Q: The target is archaeal DNA-directed RNA polymerase subunit Rpo11: MELELVEKCGTAVRLKIRGEGHTFCNVLRKKLHEDDRVETAAYSIDHPLLEHPEMYIKVKKGKSPKRALIRAAKKLVEDYEEVQKKMEKALKDRK

The starting nanobody, numbered sequentially along its chain, is: QVQLQESGGGLVQPGGSLRLSCAASGTSVSNLFLGWYRQAPGKERELVASIDLFPKIYYAESVEGRFTISRDNVKNTLYLQMNSLKPEDTAMYYCRDYSYDSWGQGTQVTVSS

Predicted starting complex, target first:
Amino acid sequence: MELELVEKCGTAVRLKIRGEGHTFCNVLRKKLHEDDRVETAAYSIDHPLLEHPEMYIKVKKGKSPKRALIRAAKKLVEDYEEVQKKMEKALKDRK
Amino acid sequence: QVQLQESGGGLVQPGGSLRLSCAASGTSVSNLFLGWYRQAPGKERELVASIDLFPKIYYAESVEGRFTISRDNVKNTLYLQMNSLKPEDTAMYYCRDYSYDSWGQGTQVTVSS
Repeated sequence: MELELVEKCGTAVRLKIRGEGHTFCNVLRKKLHEDDRVETAAYSIDHPLLEHPEMYIKVKKGKSPKRALIRAAKKLVEDYEEVQKKMEKALKDRK
Repeated sequence: QVQLQESGGGLVQPGGSLRLSCAASGTSVSNLFLGWYRQAPGKERELVASIDLFPKIYYAESVEGRFTISRDNVKNTLYLQMNSLKPEDTAMYYCRDYSYDSWGQGTQVTVSS
């Protein structure tokens, strides 16, 4: 996975995401929408003008789209750490 | 979280014009990446025009110069002005939101002599 900043205007950024698909883009978009500082997040794949998936992030005035992205990524790590712990418990309880 | 409702379709002669509307609720159209898609019978749904968050506008080559996408923030509505309509523009037209993956129910456009 590679991220490239394509464009920034005001509180909005457009990012190219190489090597990912709907699975990653959808969970990231959903996690971004959980952040009250985020006005909207969207992504597009298979758009006629795009070689790679693009993600769009717009935040509230005075807020940082970069920090919102970092917070969303951190929360995704926390979610998967919880899955790991639950899997370890379930496997230990098996007869 | 976003609901979309299309209207403005109908029957029109070749060379005629229609304006499609997509009324949005739940959030402002100025905060949505929005697009118009169309699907003719037996064909895949195709992107016709879109307007993103910057806002940048895209048109499919087949409609460029004839169709115009726009937004009205007061009415919270996305428009597609369709001029110089051709029989090959006959399709069900849908609006889509890329933020929440919402689709409208569609409005039929039929171009026939």

Every structure and every effect on binding here is a computed prediction, not a measurement.

What does Y58W, in the binder's CDR2, do in the first round?

A: Predicted affinity is about the same, so the starting design remains the parent sequence. Tryptophan rests against the target's loop residues H47, P48 and L49 just as tyrosine does, and its larger ring finds no new partner.

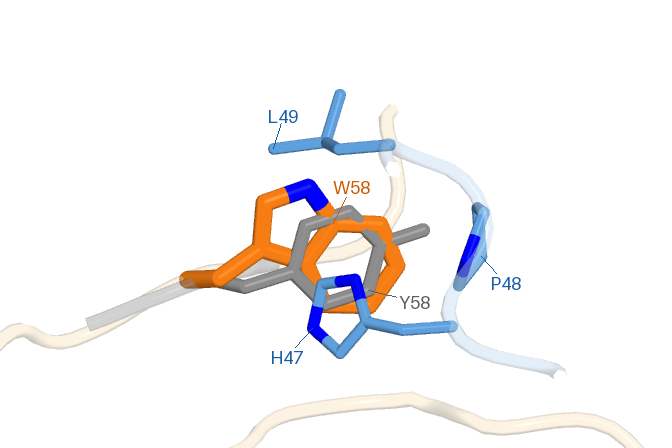
Y58W beside target H47, P48 and L49, with the old side chain gray, the new one orange and target residues blue. Dashes in these pictures mark polar contacts in a single prediction; the text goes by what most predictions agree on, which may be fewer bonds.

Q: What about S30D+Y98N, in CDR1 and CDR3?

A: Predicted affinity is higher, and both swaps enter the parent sequence. Serine 30 only grazes target K58, whereas aspartate makes a backbone hydrogen bond with it. Position 98 keeps its backbone bond to target R29 and trades packing against target S44 for a hydrogen bond to the backbone of target Y43. A small amide may suit that strand, but this round cannot divide the credit.

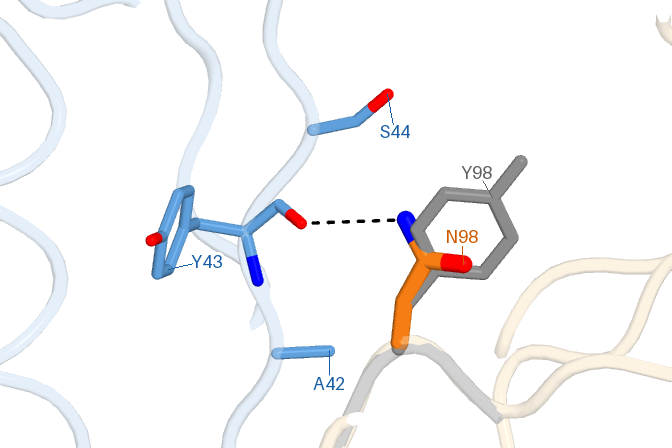
Y98N beside target A42, Y43 and S44.

Q: How does D52S fare in CDR2?

A: It lowers predicted affinity and is dropped. Aspartate lies against target Y56, which the shorter serine apparently cannot reach steadily. The salt bridge between binder K56 and target E7 also disappears.

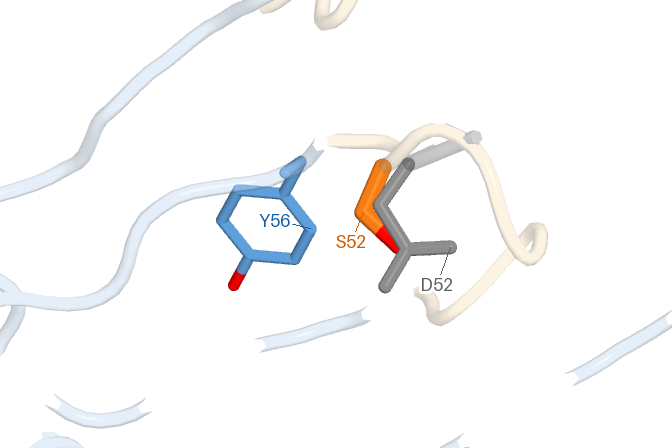
D52S beside target Y56.

Q: And K56R+S99V, in CDR2 and CDR3?

A: Predicted affinity hardly moves, so the parent sequence stays. Arginine trades lysine's salt bridge to target E7 for one to target E54, hydrogen-bonds to target Y56 and leans on the like-charged target R14. Valine, lacking a hydroxyl, loses serine's hydrogen bond to target T40. Binder D30, F54 and Y100 also lose contact with target K58, K8 and H33 respectively, so gains and losses may cancel.

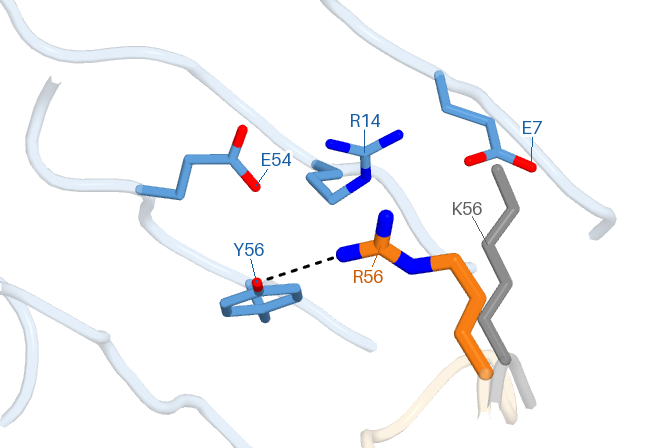
K56R among target E7, R14, E54 and Y56.

Q: What happens with D30E?

A: Predicted affinity is essentially unchanged, and D30 stays. The longer glutamate keeps the charge but only brushes target K58, suggesting that the lost backbone hydrogen bond matters little.

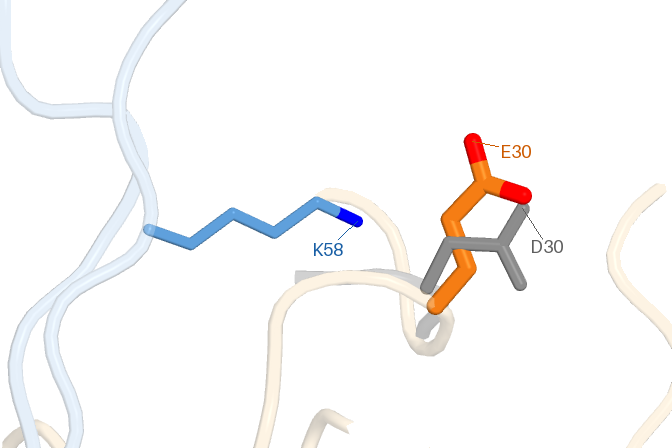
D30E beside target K58.

Q: What does N98M do?

A: Predicted affinity is lower, so asparagine remains. Methionine preserves the backbone bond to target R29, but has no amide to bond with the backbone of target Y43, which probably explains the drop. Binder N31 also stops packing against target T40.

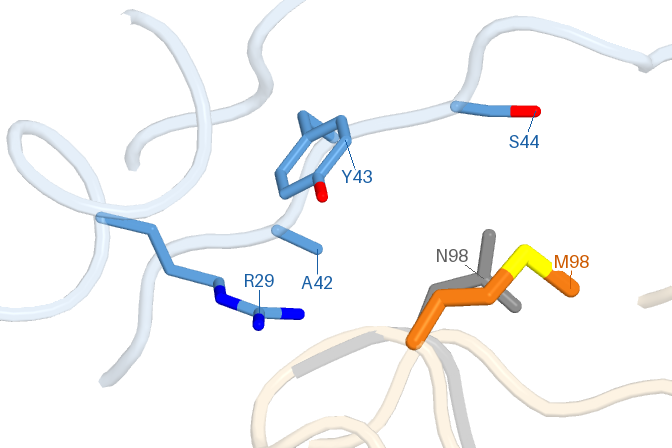
N98M near target R29, A42, Y43 and S44.

Q: How about F54Y+Y100V, in CDR2 and CDR3?

A: Predicted affinity is far lower, and neither is kept. In the parent sequence, F54 nestles among the target's strand residues E7, K8, C9, A12, V13, R14 and Y56, while Y100 lies against H33 on a target helix. The variant cannot be placed reliably, and either swap could be responsible.

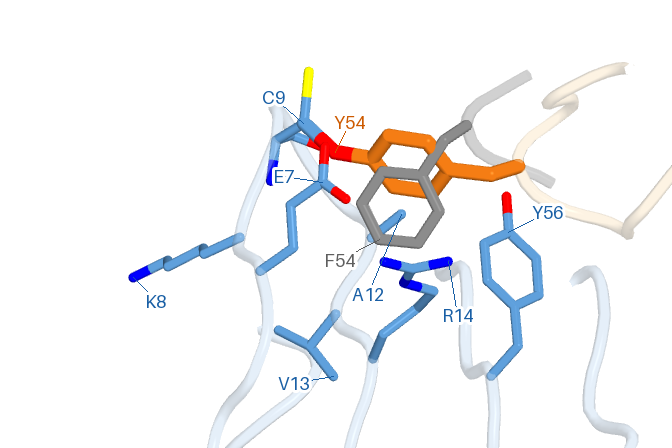
F54Y with target E7, C9, R14, Y56 and their neighbors.

Q: And F54Y alone?

A: It too gives far lower predicted affinity and is discarded. Tyrosine hydrogen-bonds to the backbone of target E7 and R14 and still touches E7, C9 and R14, but loses target K8, A12, V13 and Y56. Accommodating the hydroxyl seems to cost the ring its snug fit.

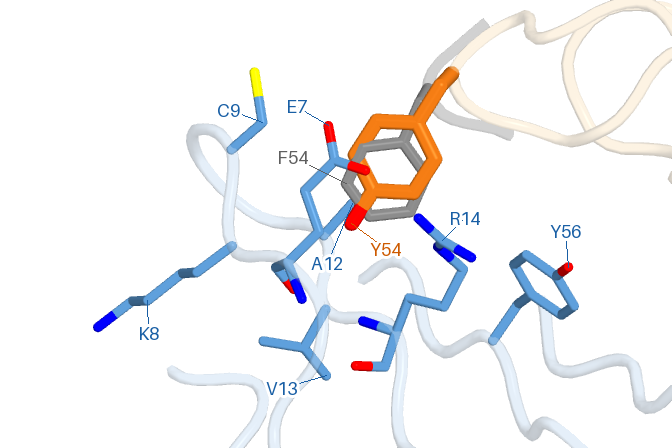
F54Y among target E7, K8, C9, A12, V13, R14 and Y56.

Q: What does F54D give?

A: Much lower predicted affinity, so F54 stays. No dependable binding arrangement emerges. A short, charged side chain presumably cannot replace the broad nonpolar surface that phenylalanine presents to the target's strands.

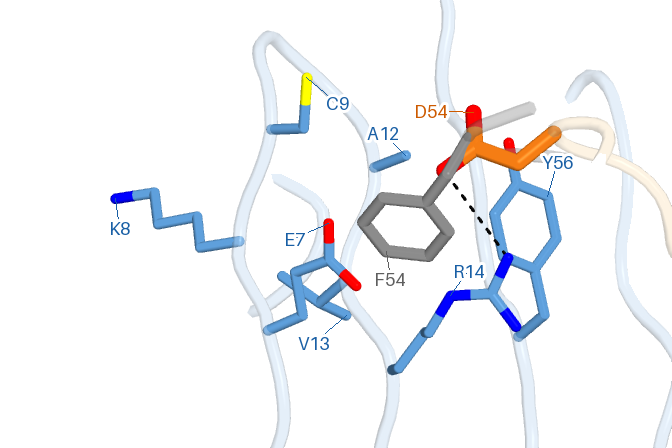
F54D with target E7, C9, R14, Y56 and their neighbors.

Q: What about N31G, in CDR1?

A: Predicted affinity is lower, and the swap is dropped. Asparagine hydrogen-bonds to target E39 and K58 and sits against target E39 and T40, while glycine retains only the backbone bond to T40. Bonds from binder D30 to target K58 and binder S99 to target T40 also go, and new packing between binder L53 and target Y56 evidently does not compensate.

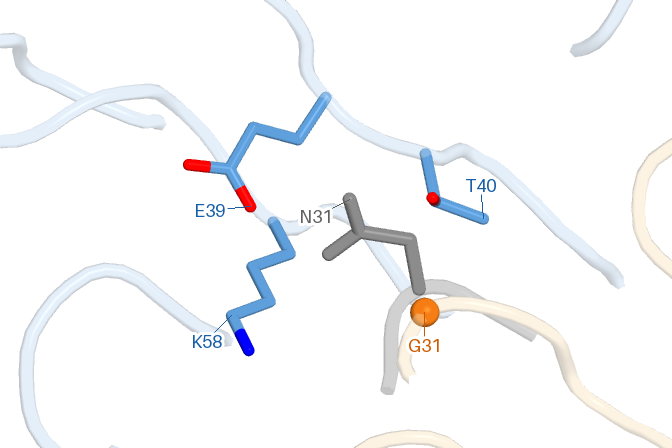
N31G beside target E39, T40 and K58.

Q: How does S99N fare?

A: Predicted affinity is higher, making this the new parent sequence. Asparagine keeps serine's hydrogen bond to target T40, adding a backbone bond to target R29 and contact with target A42. Binder N98 gains a backbone-to-backbone bond with target Y43, although binder D30 loses its bond to target K58. Unlike valine, the amide seems to add reach while preserving the polar link.

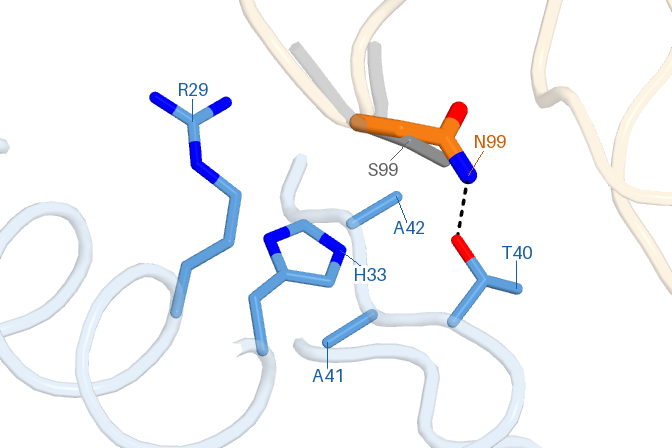
S99N among target R29, H33, T40, A41 and A42.

Q: And L53Q, in CDR2?

A: Predicted affinity is far lower, so leucine stays. Leucine rests on target T40, whereas glutamine lies against target Y56 and the binder shifts. Binder F33 leaves target A42 and S44 for H47 and L50, binder Y37 meets target P48, and binder N31 loses its bond to target K58. The nonpolar leucine may help hold the binder in register.

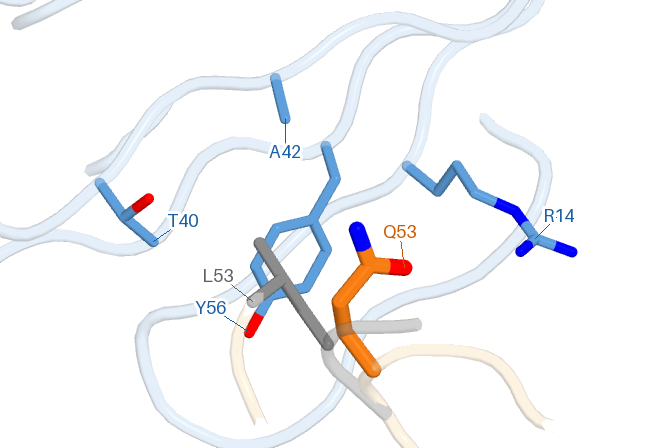
L53Q near target R14, T40, A42 and Y56.

Q: What comes of F33Y+Y100N, in CDR1 and CDR3?

A: The pair lowers predicted affinity and is not kept. Either ring at 33 covers target A42, S44 and Y56, but asparagine at 100 merely skims target R29 and H33, losing tyrosine's packing. Binder N31 and L53 gain contact with target E39 and Y56 respectively, while binder S50 loses its hydrogen bond to target H47 and binder N98 its backbone-to-backbone bond with target Y43.

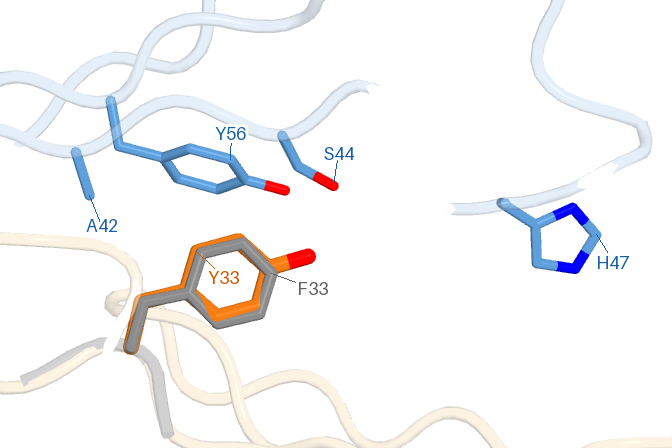
F33Y beside target A42, S44, H47 and Y56.

Q: What does Y100I do?

A: Predicted affinity is much lower, and Y100 stays. The variant has no trustworthy placement, so its contacts cannot explain the result. A flat ring may fit against target H33 in a way that branched isoleucine cannot.

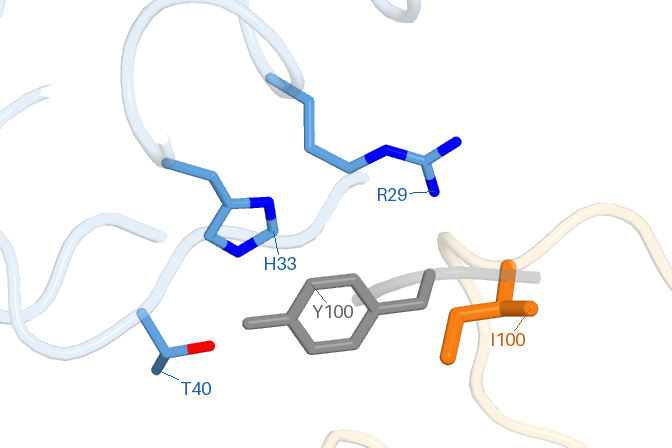
Y100I laid onto the parent sequence's pose, near target R29, H33 and T40.

Q: And F54S+Y100S?

A: This gives far lower predicted affinity, leaving the parent sequence as it is. Small polar side chains replace the rings that meet the target's strands and its H33, and no reliable complex forms in the prediction. Lost packing is the likely cause, though each swap's share is unknown.

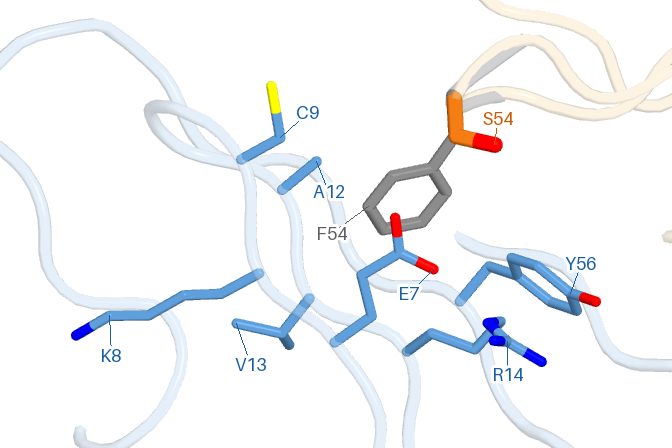
F54S laid onto the parent sequence's pose, near target E7, C9, R14 and Y56.

Q: What about F33Y alone?

A: Predicted affinity is higher, and the swap joins the parent sequence. The ring still covers target A42, S44 and Y56, so the benefit may be indirect: binder D52 gains a hydrogen bond to target Y56 and binder L53 now touches that residue, although binder S50 loses its bond to target H47. This points to Y100N as the liability in the earlier pair.

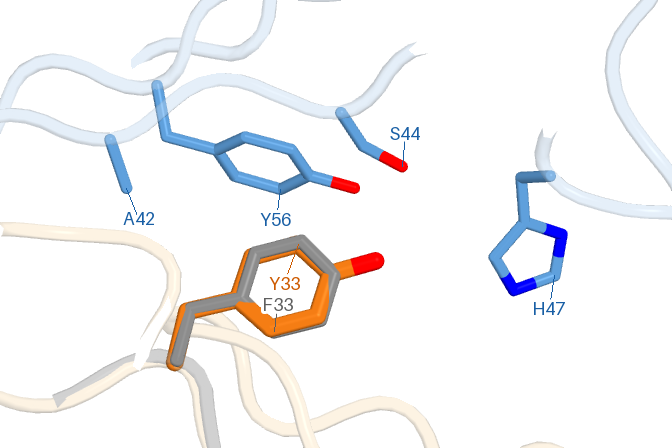
F33Y with target A42, S44, H47 and Y56.

Q: How does K56R+Y58F fare?

A: Predicted affinity is about level, so neither is adopted. Arginine again exchanges target E7 for E54, bonds to target Y56 and lies against the positive target R14, while binder D52 loses its bond to Y56. Phenylalanine at 58 keeps the contacts with target H47, P48 and L49, suggesting that the hydroxyl is dispensable.

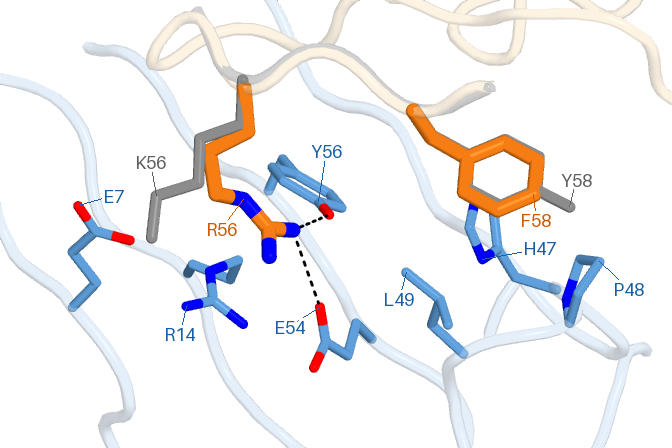
K56R+Y58F among target E7, R14, H47, P48, L49, E54 and Y56.

Q: Which design is best overall?

A: The one carrying S30D+F33Y+Y98N+S99N, with a confidently modelled interface and far higher predicted affinity than the start: QVQLQESGGGLVQPGGSLRLSCAASGTSVDNLYLGWYRQAPGKERELVASIDLFPKIYYAESVEGRFTISRDNVKNTLYLQMNSLKPEDTAMYYCRDNNYDSWGQGTQVTVSS

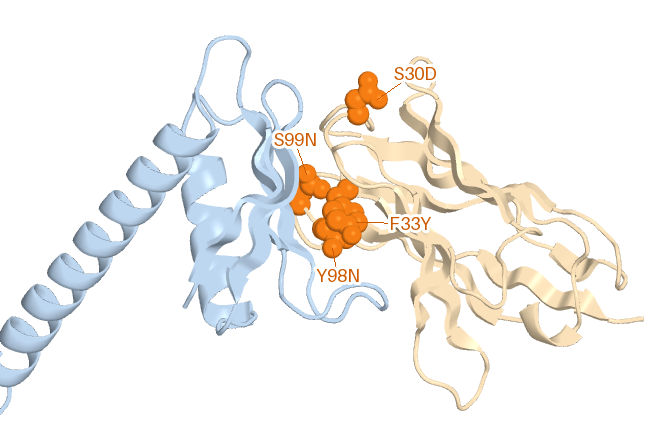
The whole final complex, with the target pale blue, the binder pale orange and side chains that differ from the start as orange spheres.

Q: What does this target want from a binder?

A: The predictions favor phenylalanine at binder position 54 against the target's strands, leucine at 53 against target T40 and Y56, and tyrosine at 100 against target H33. Around these, they favor asparagines that hydrogen-bond: 31 to target E39 and K58, 98 to the backbone of target Y43, and 99 to target T40. Tyrosine at 33 and aspartate at 52 complete the packing around target Y56.

There is latitude for aspartate or glutamate at 30 and other aromatic rings at 58, and apparently for arginine at 56, though it appears only in pairs. The predictions argue against added polarity at 53 or 54, even a single hydroxyl on F54, and against removing the ring at 100, shortening 31 or 52, or replacing the amide at 98 with a nonpolar chain.